A nanobody against Branchiostoma kinesin light chain

The starting design was a 114-residue nanobody that lay across helices and adjoining loops of a Branchiostoma kinesin light chain, using a face of its framework as well as all three CDRs. Every structure and every effect on binding described here came from computation, not experiment.

Target sequence: MMKAIYGETTTHPNIASSLNNIGKSWSDLGDQREAISYYKQSLKMMKAIYEKAVIYFEQSLKMRKAIYGATTPHPDIAVSLNNIGKCWSDLGDQTKAISYHKQSLKMMKAIDGETTPHPYIASSLNNIGACWSDLGDQRKAISYHEQSLKMMKAIYGETTPHPHIASSLNNIGLCWSDLGDGRKAISYYEQSLKMMKAIYGETTPHPDIAKSLSNIGTCWKHLGNHSKAMWYLKQSLDMMKVIYGDNPEHPDIAKVLNNIRSCKSTLHE

Starting design: QVQLQESGGGLVQAGGSLRLSCAASGSILNVYEPGWYRQAPGKQREFVAISYGGKTEYAGSVKGRFTISRDNAKNTVYLQMNSLEPEDTAVYYCNVPDSRGAYWGQGTQVTVSA

The predicted pose of the binder on its target:
Amino acid sequence: MMKAIYGETTTHPNIASSLNNIGKSWSDLGDQREAISYYKQSLKMMKAIYEKAVIYFEQSLKMRKAIYGATTPHPDIAVSLNNIGKCWSDLGDQTKAISYHKQSLKMMKAIDGETTPHPYIASSLNNIGACWSDLGDQRKAISYHEQSLKMMKAIYGETTPHPHIASSLNNIGLCWSDLGDGRKAISYYEQSLKMMKAIYGETTPHPDIAKSLSNIGTCWKHLGNHSKAMWYLKQSLDMMKVIYGDNPEHPDIAKVLNNIRSCKSTLHE
Amino acid sequence: QVQLQESGGGLVQAGGSLRLSCAASGSILNVYEPGWYRQAPGKQREFVAISYGGKTEYAGSVKGRFTISRDNAKNTVYLQMNSLEPEDTAVYYCNVPDSRGAYWGQGTQVTVSA
Repeated sequence: MMKAIYGETTTHPNIASSLNNIGKSWSDLGDQREAISYYKQSLKMMKAIYEKAVIYFEQSLKMRKAIYGATTPHPDIAVSLNNIGKCWSDLGDQTKAISYHKQSLKMMKAIDGETTPHPYIASSLNNIGACWSDLGDQRKAISYHEQSLKMMKAIYGETTPHPHIASSLNNIGLCWSDLGDGRKAISYYEQSLKMMKAIYGETTPHPDIAKSLSNIGTCWKHLGNHSKAMWYLKQSLDMMKVIYGDNPEHPDIAKVLNNIRSCKSTLHE
Repeated sequence: QVQLQESGGGLVQAGGSLRLSCAASGSILNVYEPGWYRQAPGKQREFVAISYGGKTEYAGSVKGRFTISRDNAKNTVYLQMNSLEPEDTAVYYCNVPDSRGAYWGQGTQVTVSA
């Protein structure tokens, strides 16, 4: 269906994402040849999209520097640098991505001052954190995410529930989980979950709530409490089925199903 | 620098509708995440609606009844509020973050009578 809509030679993010998910499903079933084929095709499509985007953003940056001056701080130049950084991150060059995001951050601070709360500064800090996490330096990633979190609280209010604050708490939780501190990870995930329930409603199905429940369940599984893990994972699965339907090929559903399977196997032993 | 003026509040009967407007003194074309927030007496400020990246997000209490939108030509962000309930009584604030900073208006009072 997606290939017919966009054509086989058309590069679209939806086709690449779908092929990657199909490859993951085959990998989980143990068919490595089929899985590798879908992953390679997905990667090729994503690369082509972002290579074109980098070209257009770099041309825009060059024009803006010619208009405003190559060394003159300007918000439009900072935006261009941030966009280029995101493209390099999507291409997998996190070192280049960090360089562009840091240039954007420095420029924004020069315009607005070192300590002025600013939405673009918070975004740049969050992007740098994601880059460090992908490079495997989770402690640096946490530092940048915490700076972004502090800034967002200054912008929106220290105690105001907000989707981006909840997202930042979840990202910090992911970093602690990768560092192997499941208890800290659960603490951050629970703060994020509590905030999202305050925003969307205690019982309202929401993709980010389902993801947070899945993350908590995965942490309890790794900590060896499979009863708590199953409780969170089943809540996540039930919510995802309401949101996405009974679709085992959905990547988030597939991930939760795999973790449930792992927990059931251990509980029966 | 960017000045925000909220309008469209007032007294309305339960089940009624209002449209709030947030007019900015400058261009909102590059506004990152325009949003609406509210504060009832004795309560903390709460998130109502935000528009970002081609998406909209709503607080659960208003989803399906409220719609955020924008008119870049008029430099205005809107909140359409339908099926109003007494629990919607609050001062409503717009937030229009851009590359120069995050801005809050003075607020507009919405009162919903039973």

Numbering is sequential along each chain, not by an antibody scheme. CDR3 sat against target P75, H118, P119 and I155, CDR1 met Y120 and H164, and CDR2 reached H164, Y200 and H206. From the framework, Y37 and Q44 hydrogen-bonded to target H162 and T159, F47 covered target P163 and I199, and W104 rested on target Y156.

1. S99->T + G101->I changed CDR3, where S99 lay against target P75 and both residues made backbone hydrogen bonds to target H118. Adding the pair was predicted to make binding much weaker. The variant had no reliable placement on the target. Beta-branched side chains may have restricted the loop's backbone, especially in place of glycine, but neither edit was tested alone.

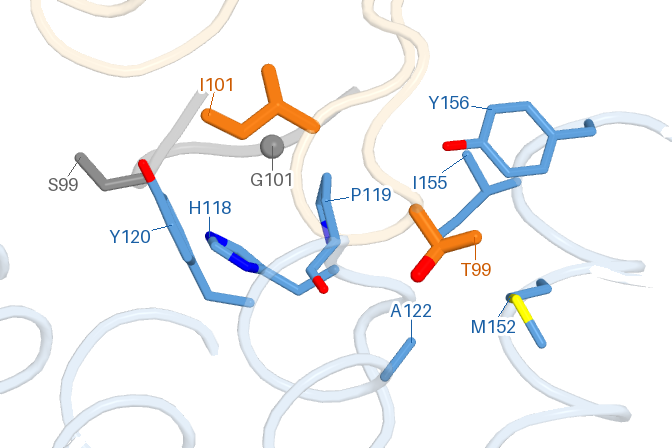
S99->T + G101->I near target H118, P119 and I155, with old side chains gray, new ones orange and target residues blue. Throughout, dashed lines are the polar contacts of just the one model drawn; the description keeps to bonds found in a majority of the models.

2. I50->V + D98->Y replaced a CDR2 residue that grazed target H162 and a CDR3 residue that grazed target H118. With these edits, modelled binding weakened sharply, and the starting sequence remained the working design. No convincing complex emerged, and such marginal original contacts did not explain why.

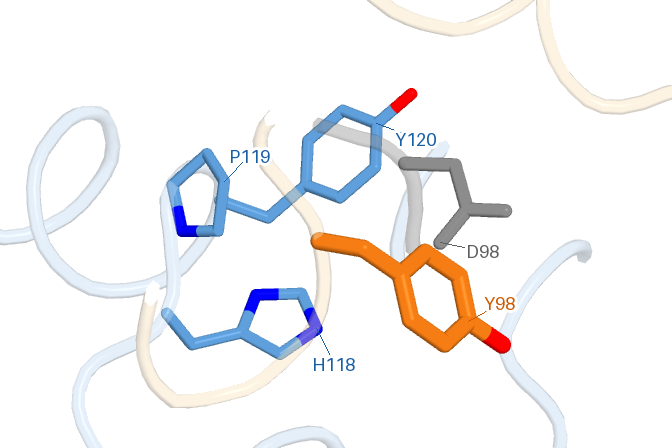
D98->Y beside target H118, P119 and Y120.

3. D98->M + S99->L removed the aspartate at the edge of target H118 and the serine that touched target P75 and H118. Affinity was predicted to increase greatly, and this variant became the working design. M98 still only brushed H118, while L99 lost the backbone hydrogen bond but packed against target P75 and M108. Leucine probably suited this nonpolar patch better than a small hydroxyl side chain, although the methionine may also have contributed.

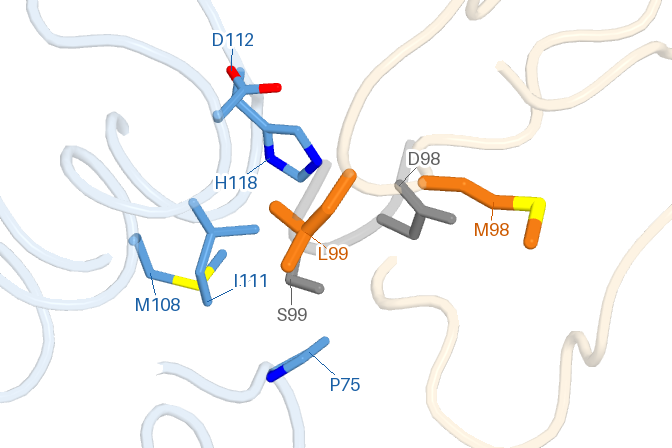
D98->M + S99->L with target P75, M108, I111, D112 and H118.

4. R100->I + Y103->W altered an arginine whose backbone hydrogen-bonded to target D112 and a tyrosine that then had no persistent contact. In the model, the pair appeared to impair binding severely. The binder's position became uncertain. Lost charge near the acidic D112, or added bulk at binder position 103, could have been responsible.

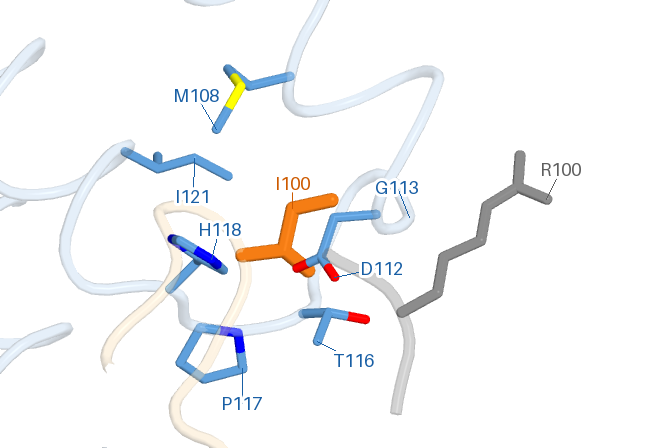
R100->I near target M108, D112, P117 and H118.

5. Y32->L replaced a CDR1 tyrosine that lay against target P119, Y120 and S123 and hydrogen-bonded to that serine. The variant was predicted to bind less tightly than the working design. L32 kept only the packing on Y120, so in this setting the lost reach and hydroxyl group seem to have gone uncompensated.

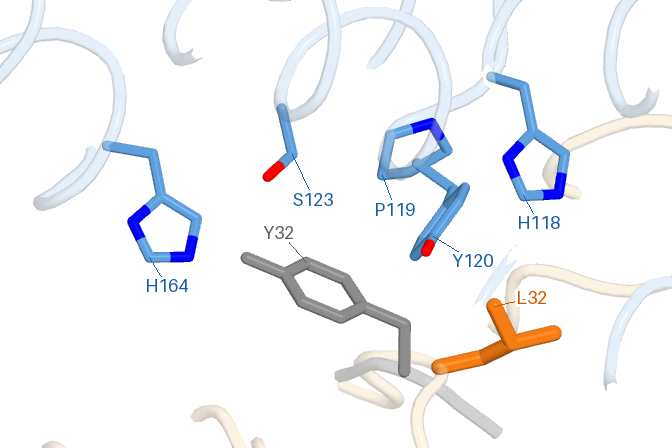
Y32->L facing target P119, Y120 and S123.

6. E57->L + Y103->H changed the CDR2 glutamate that hydrogen-bonded to target Y200, along with the CDR3 tyrosine that still lacked a steady partner. Adding them made computed binding far weaker. No dependable bound arrangement was found. Leucine cannot accept a hydrogen bond from a tyrosine hydroxyl, which was a plausible cost, though it could not be separated from the histidine's effect.

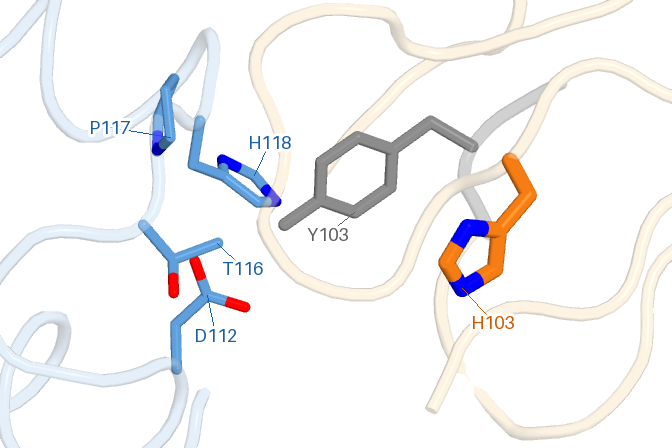
Y103->H near target D112, T116, P117 and H118.

7. L29->S + Y32->L paired an edit at a CDR1 leucine that had no lasting target contact with removal of the tyrosine on target P119, Y120 and S123. With both, predicted binding improved, and they were carried forward. S29 made no steady contact either, but L32 and P97 now packed on target Y120, and the backbones of binder N30, L32 and P97 hydrogen-bonded to it. Since Y32->L alone had been unfavorable on the same background, L29->S made the difference. It probably acted indirectly, letting CDR1 settle around Y120; whether it would help with Y32 retained was not tested.

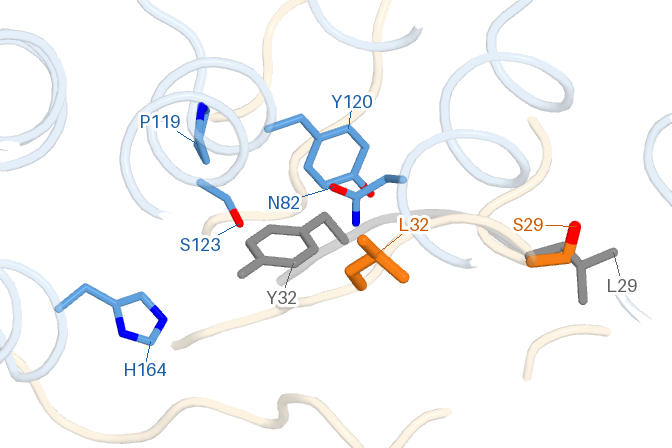
L29->S + Y32->L with target N82, P119, Y120 and S123.

8. Y52->N took away a CDR2 ring that leaned on target H164. After this edit, affinity was expected to increase, and N52 joined the working design. The asparagine had no consistent target contact, so the contacts did not account for the gain. A smaller residue may have relieved crowding around H164, which binder E33 also engaged.

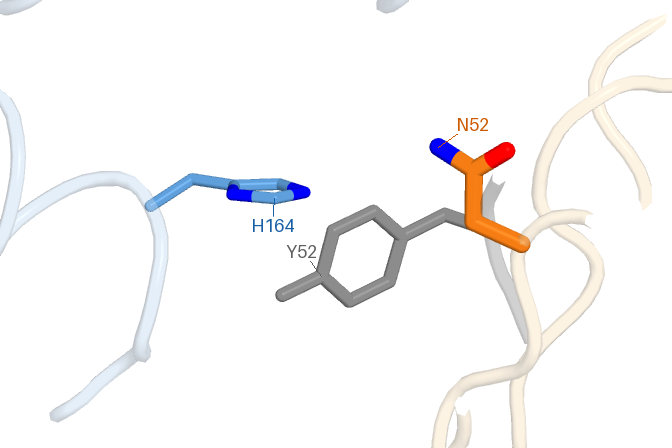
Y52->N next to target H164.

9. P97->T + R100->W returned to CDR3. P97 packed on target P119 and Y120, with a backbone hydrogen bond to the latter. R100 by now lay along target P75 and I111, hydrogen-bonded to the backbone of P73 and used its own backbone to engage D112. The edits appeared to impair modelled binding greatly. No trustworthy pose remained, perhaps because the loop had lost both proline's rigidity and arginine's flexible, polar reach.

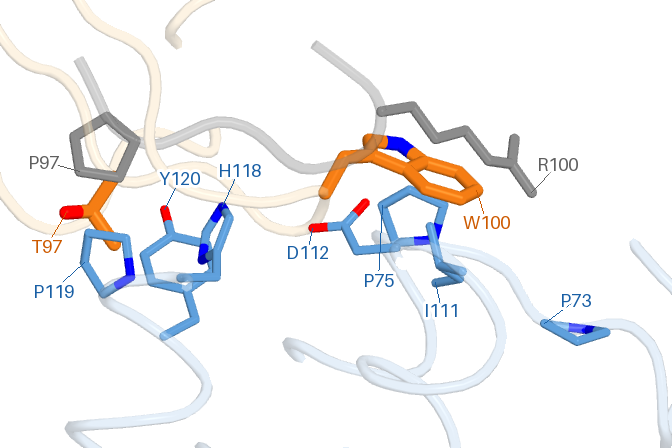
P97->T + R100->W among target P73, P75, I111, D112, P119 and Y120.

10. P97->L + R100->Y replaced the same proline on target P119 and Y120 and the same arginine on target P73, P75, I111 and D112. The predicted complex was far less tight than that of the working design. The binder shifted: L97 met target P119 and Y156, Y100 kept only P75, and L99 gained V79. Binder N30 and L32 lost their hold on target Y120, suggesting that the new packing was a poor exchange for the hydrogen bonds given up.

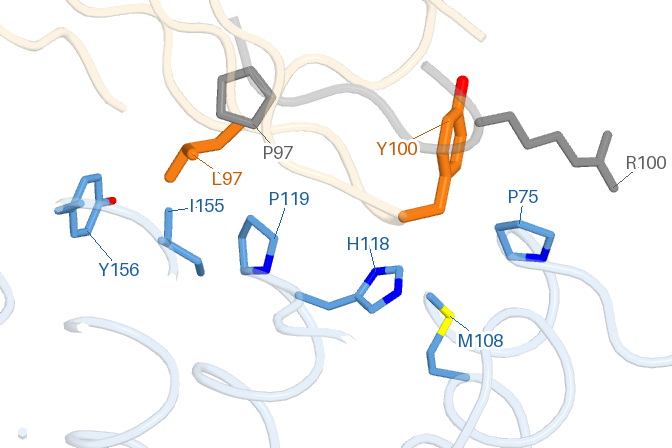
P97->L + R100->Y with target P75, P119 and Y156.

11. L32->F + A59->G changed the leucine that packed on and hydrogen-bonded to target Y120, plus a CDR2 alanine that skimmed target I199. Adding these was expected to make binding weaker. F32 spread over target P119, Y120 and S123, and as the binder moved, E57 reached target P163. However, hydrogen bonds were lost from binder positions 30 and 32 to target Y120, from N30 to target D76, and from R45 to target T160. The ring may have displaced CDR1, although the glycine's share was unknown.

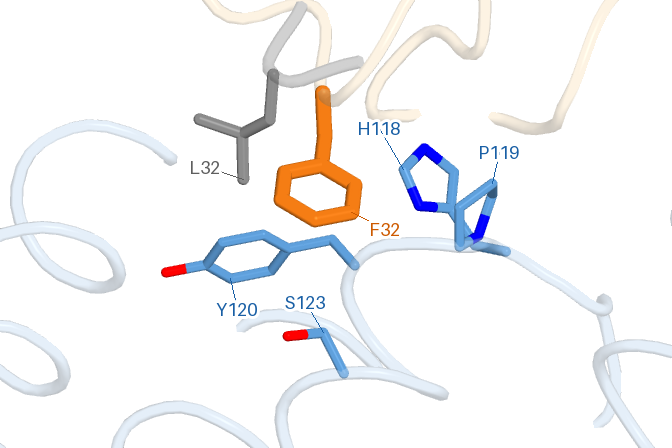
L32->F against target H118, P119, Y120 and S123.

12. L99->A + Y103->N shortened two CDR3 side chains. L99 was nestled among target P75, M108, I111, D112 and H118, while Y103 now rested on target H118 and P119 and hydrogen-bonded to the backbone of P117. With these edits, computed binding weakened. A99 reached only P75 and N103 scarcely met H118, so lost packing at either or both sites was the likely cause.

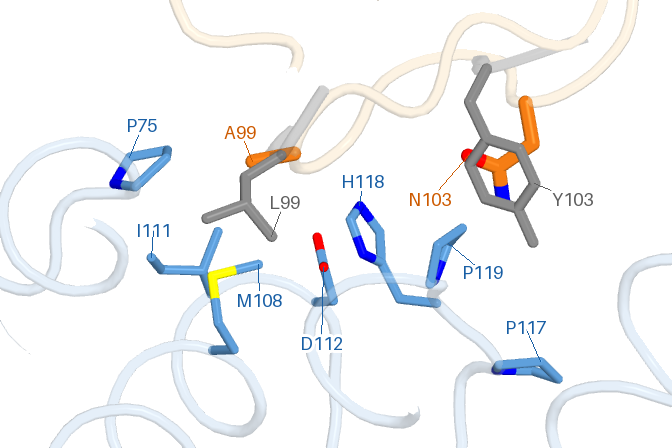
L99->A + Y103->N with target P75, M108, I111, P117 and H118.

13. P97->S changed only the proline that sat on target P119 and Y120. Affinity was predicted to decrease steeply. S97 kept P119 but lost Y120, and the binder shifted, bringing A102 onto P119. Binder N30 and L32 lost their hydrogen bonds to target Y120, and N30 also lost target D76. As every variant lacking this proline fared badly, its ring probably helped organize both loops around Y120.

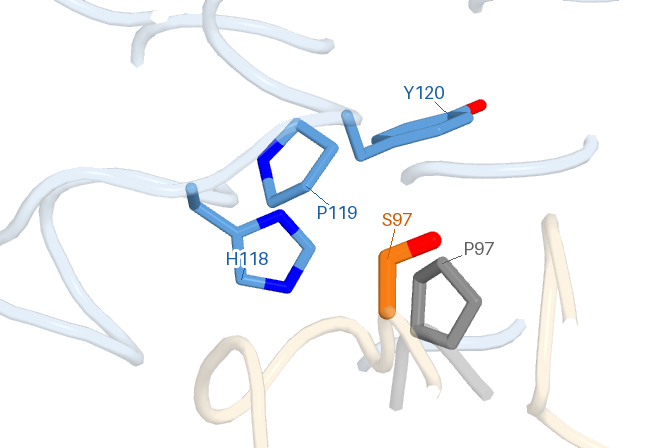
P97->S beside target H118, P119 and Y120.

14. M98->Q put a polar side chain of similar length in place of a methionine whose backbone now hydrogen-bonded to target H118. The edit appeared to impair predicted binding strongly and was not kept. Q98 made the same bond, leaving the loss unexplained by contacts. Methionine may have supported the loop from within the binder.

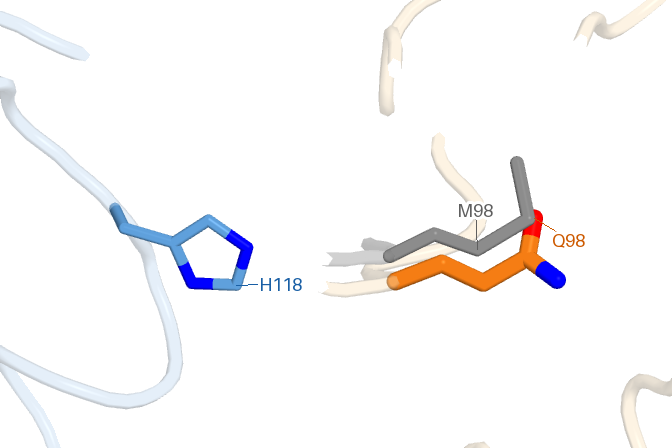
M98->Q beside target H118.

The best design was variant 8, carrying L29->S + Y32->L + Y52->N + D98->M + S99->L. Its interface was modelled with confidence, and it was predicted to bind far better than the start.

Final design: QVQLQESGGGLVQAGGSLRLSCAASGSISNVLEPGWYRQAPGKQREFVAISNGGKTEYAGSVKGRFTISRDNAKNTVYLQMNSLEPEDTAVYYCNVPMLRGAYWGQGTQVTVSA

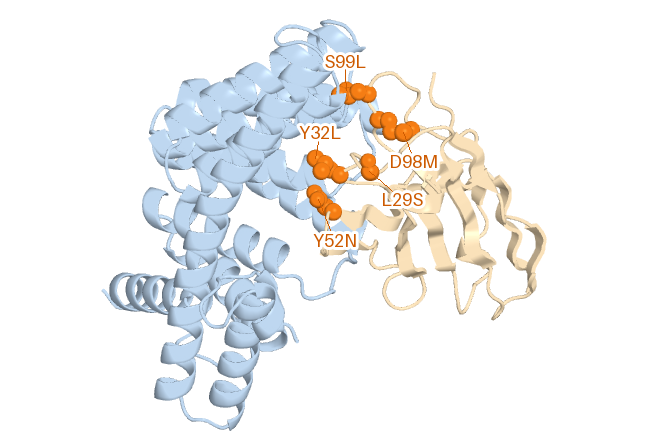
The final complex, with the target pale blue, the binder pale orange and side chains changed from the start as orange spheres.

The predictions favor a binder that surrounds target Y120 with backbone hydrogen bonds from positions 30, 32 and 97, using proline at 97 and leucine at 32 together with serine at 29. In CDR3 they favor methionine at 98, a substantial aliphatic side chain such as leucine at 99 for the target's P75, M108 and I111 patch, arginine at 100 and tyrosine at 103, though the last three were only changed in paired edits. At 52, asparagine is preferred to tyrosine. The rest of the modelled interface rests on polar E33, Q44 and E57 meeting target H164, T159 and Y200, and on the framework aromatics Y37, F47 and W104. The predictions argue against replacing P97, putting glutamine at 98, shrinking 99 and 103 together, or adding packing at the expense of the hydrogen bonds around target Y120.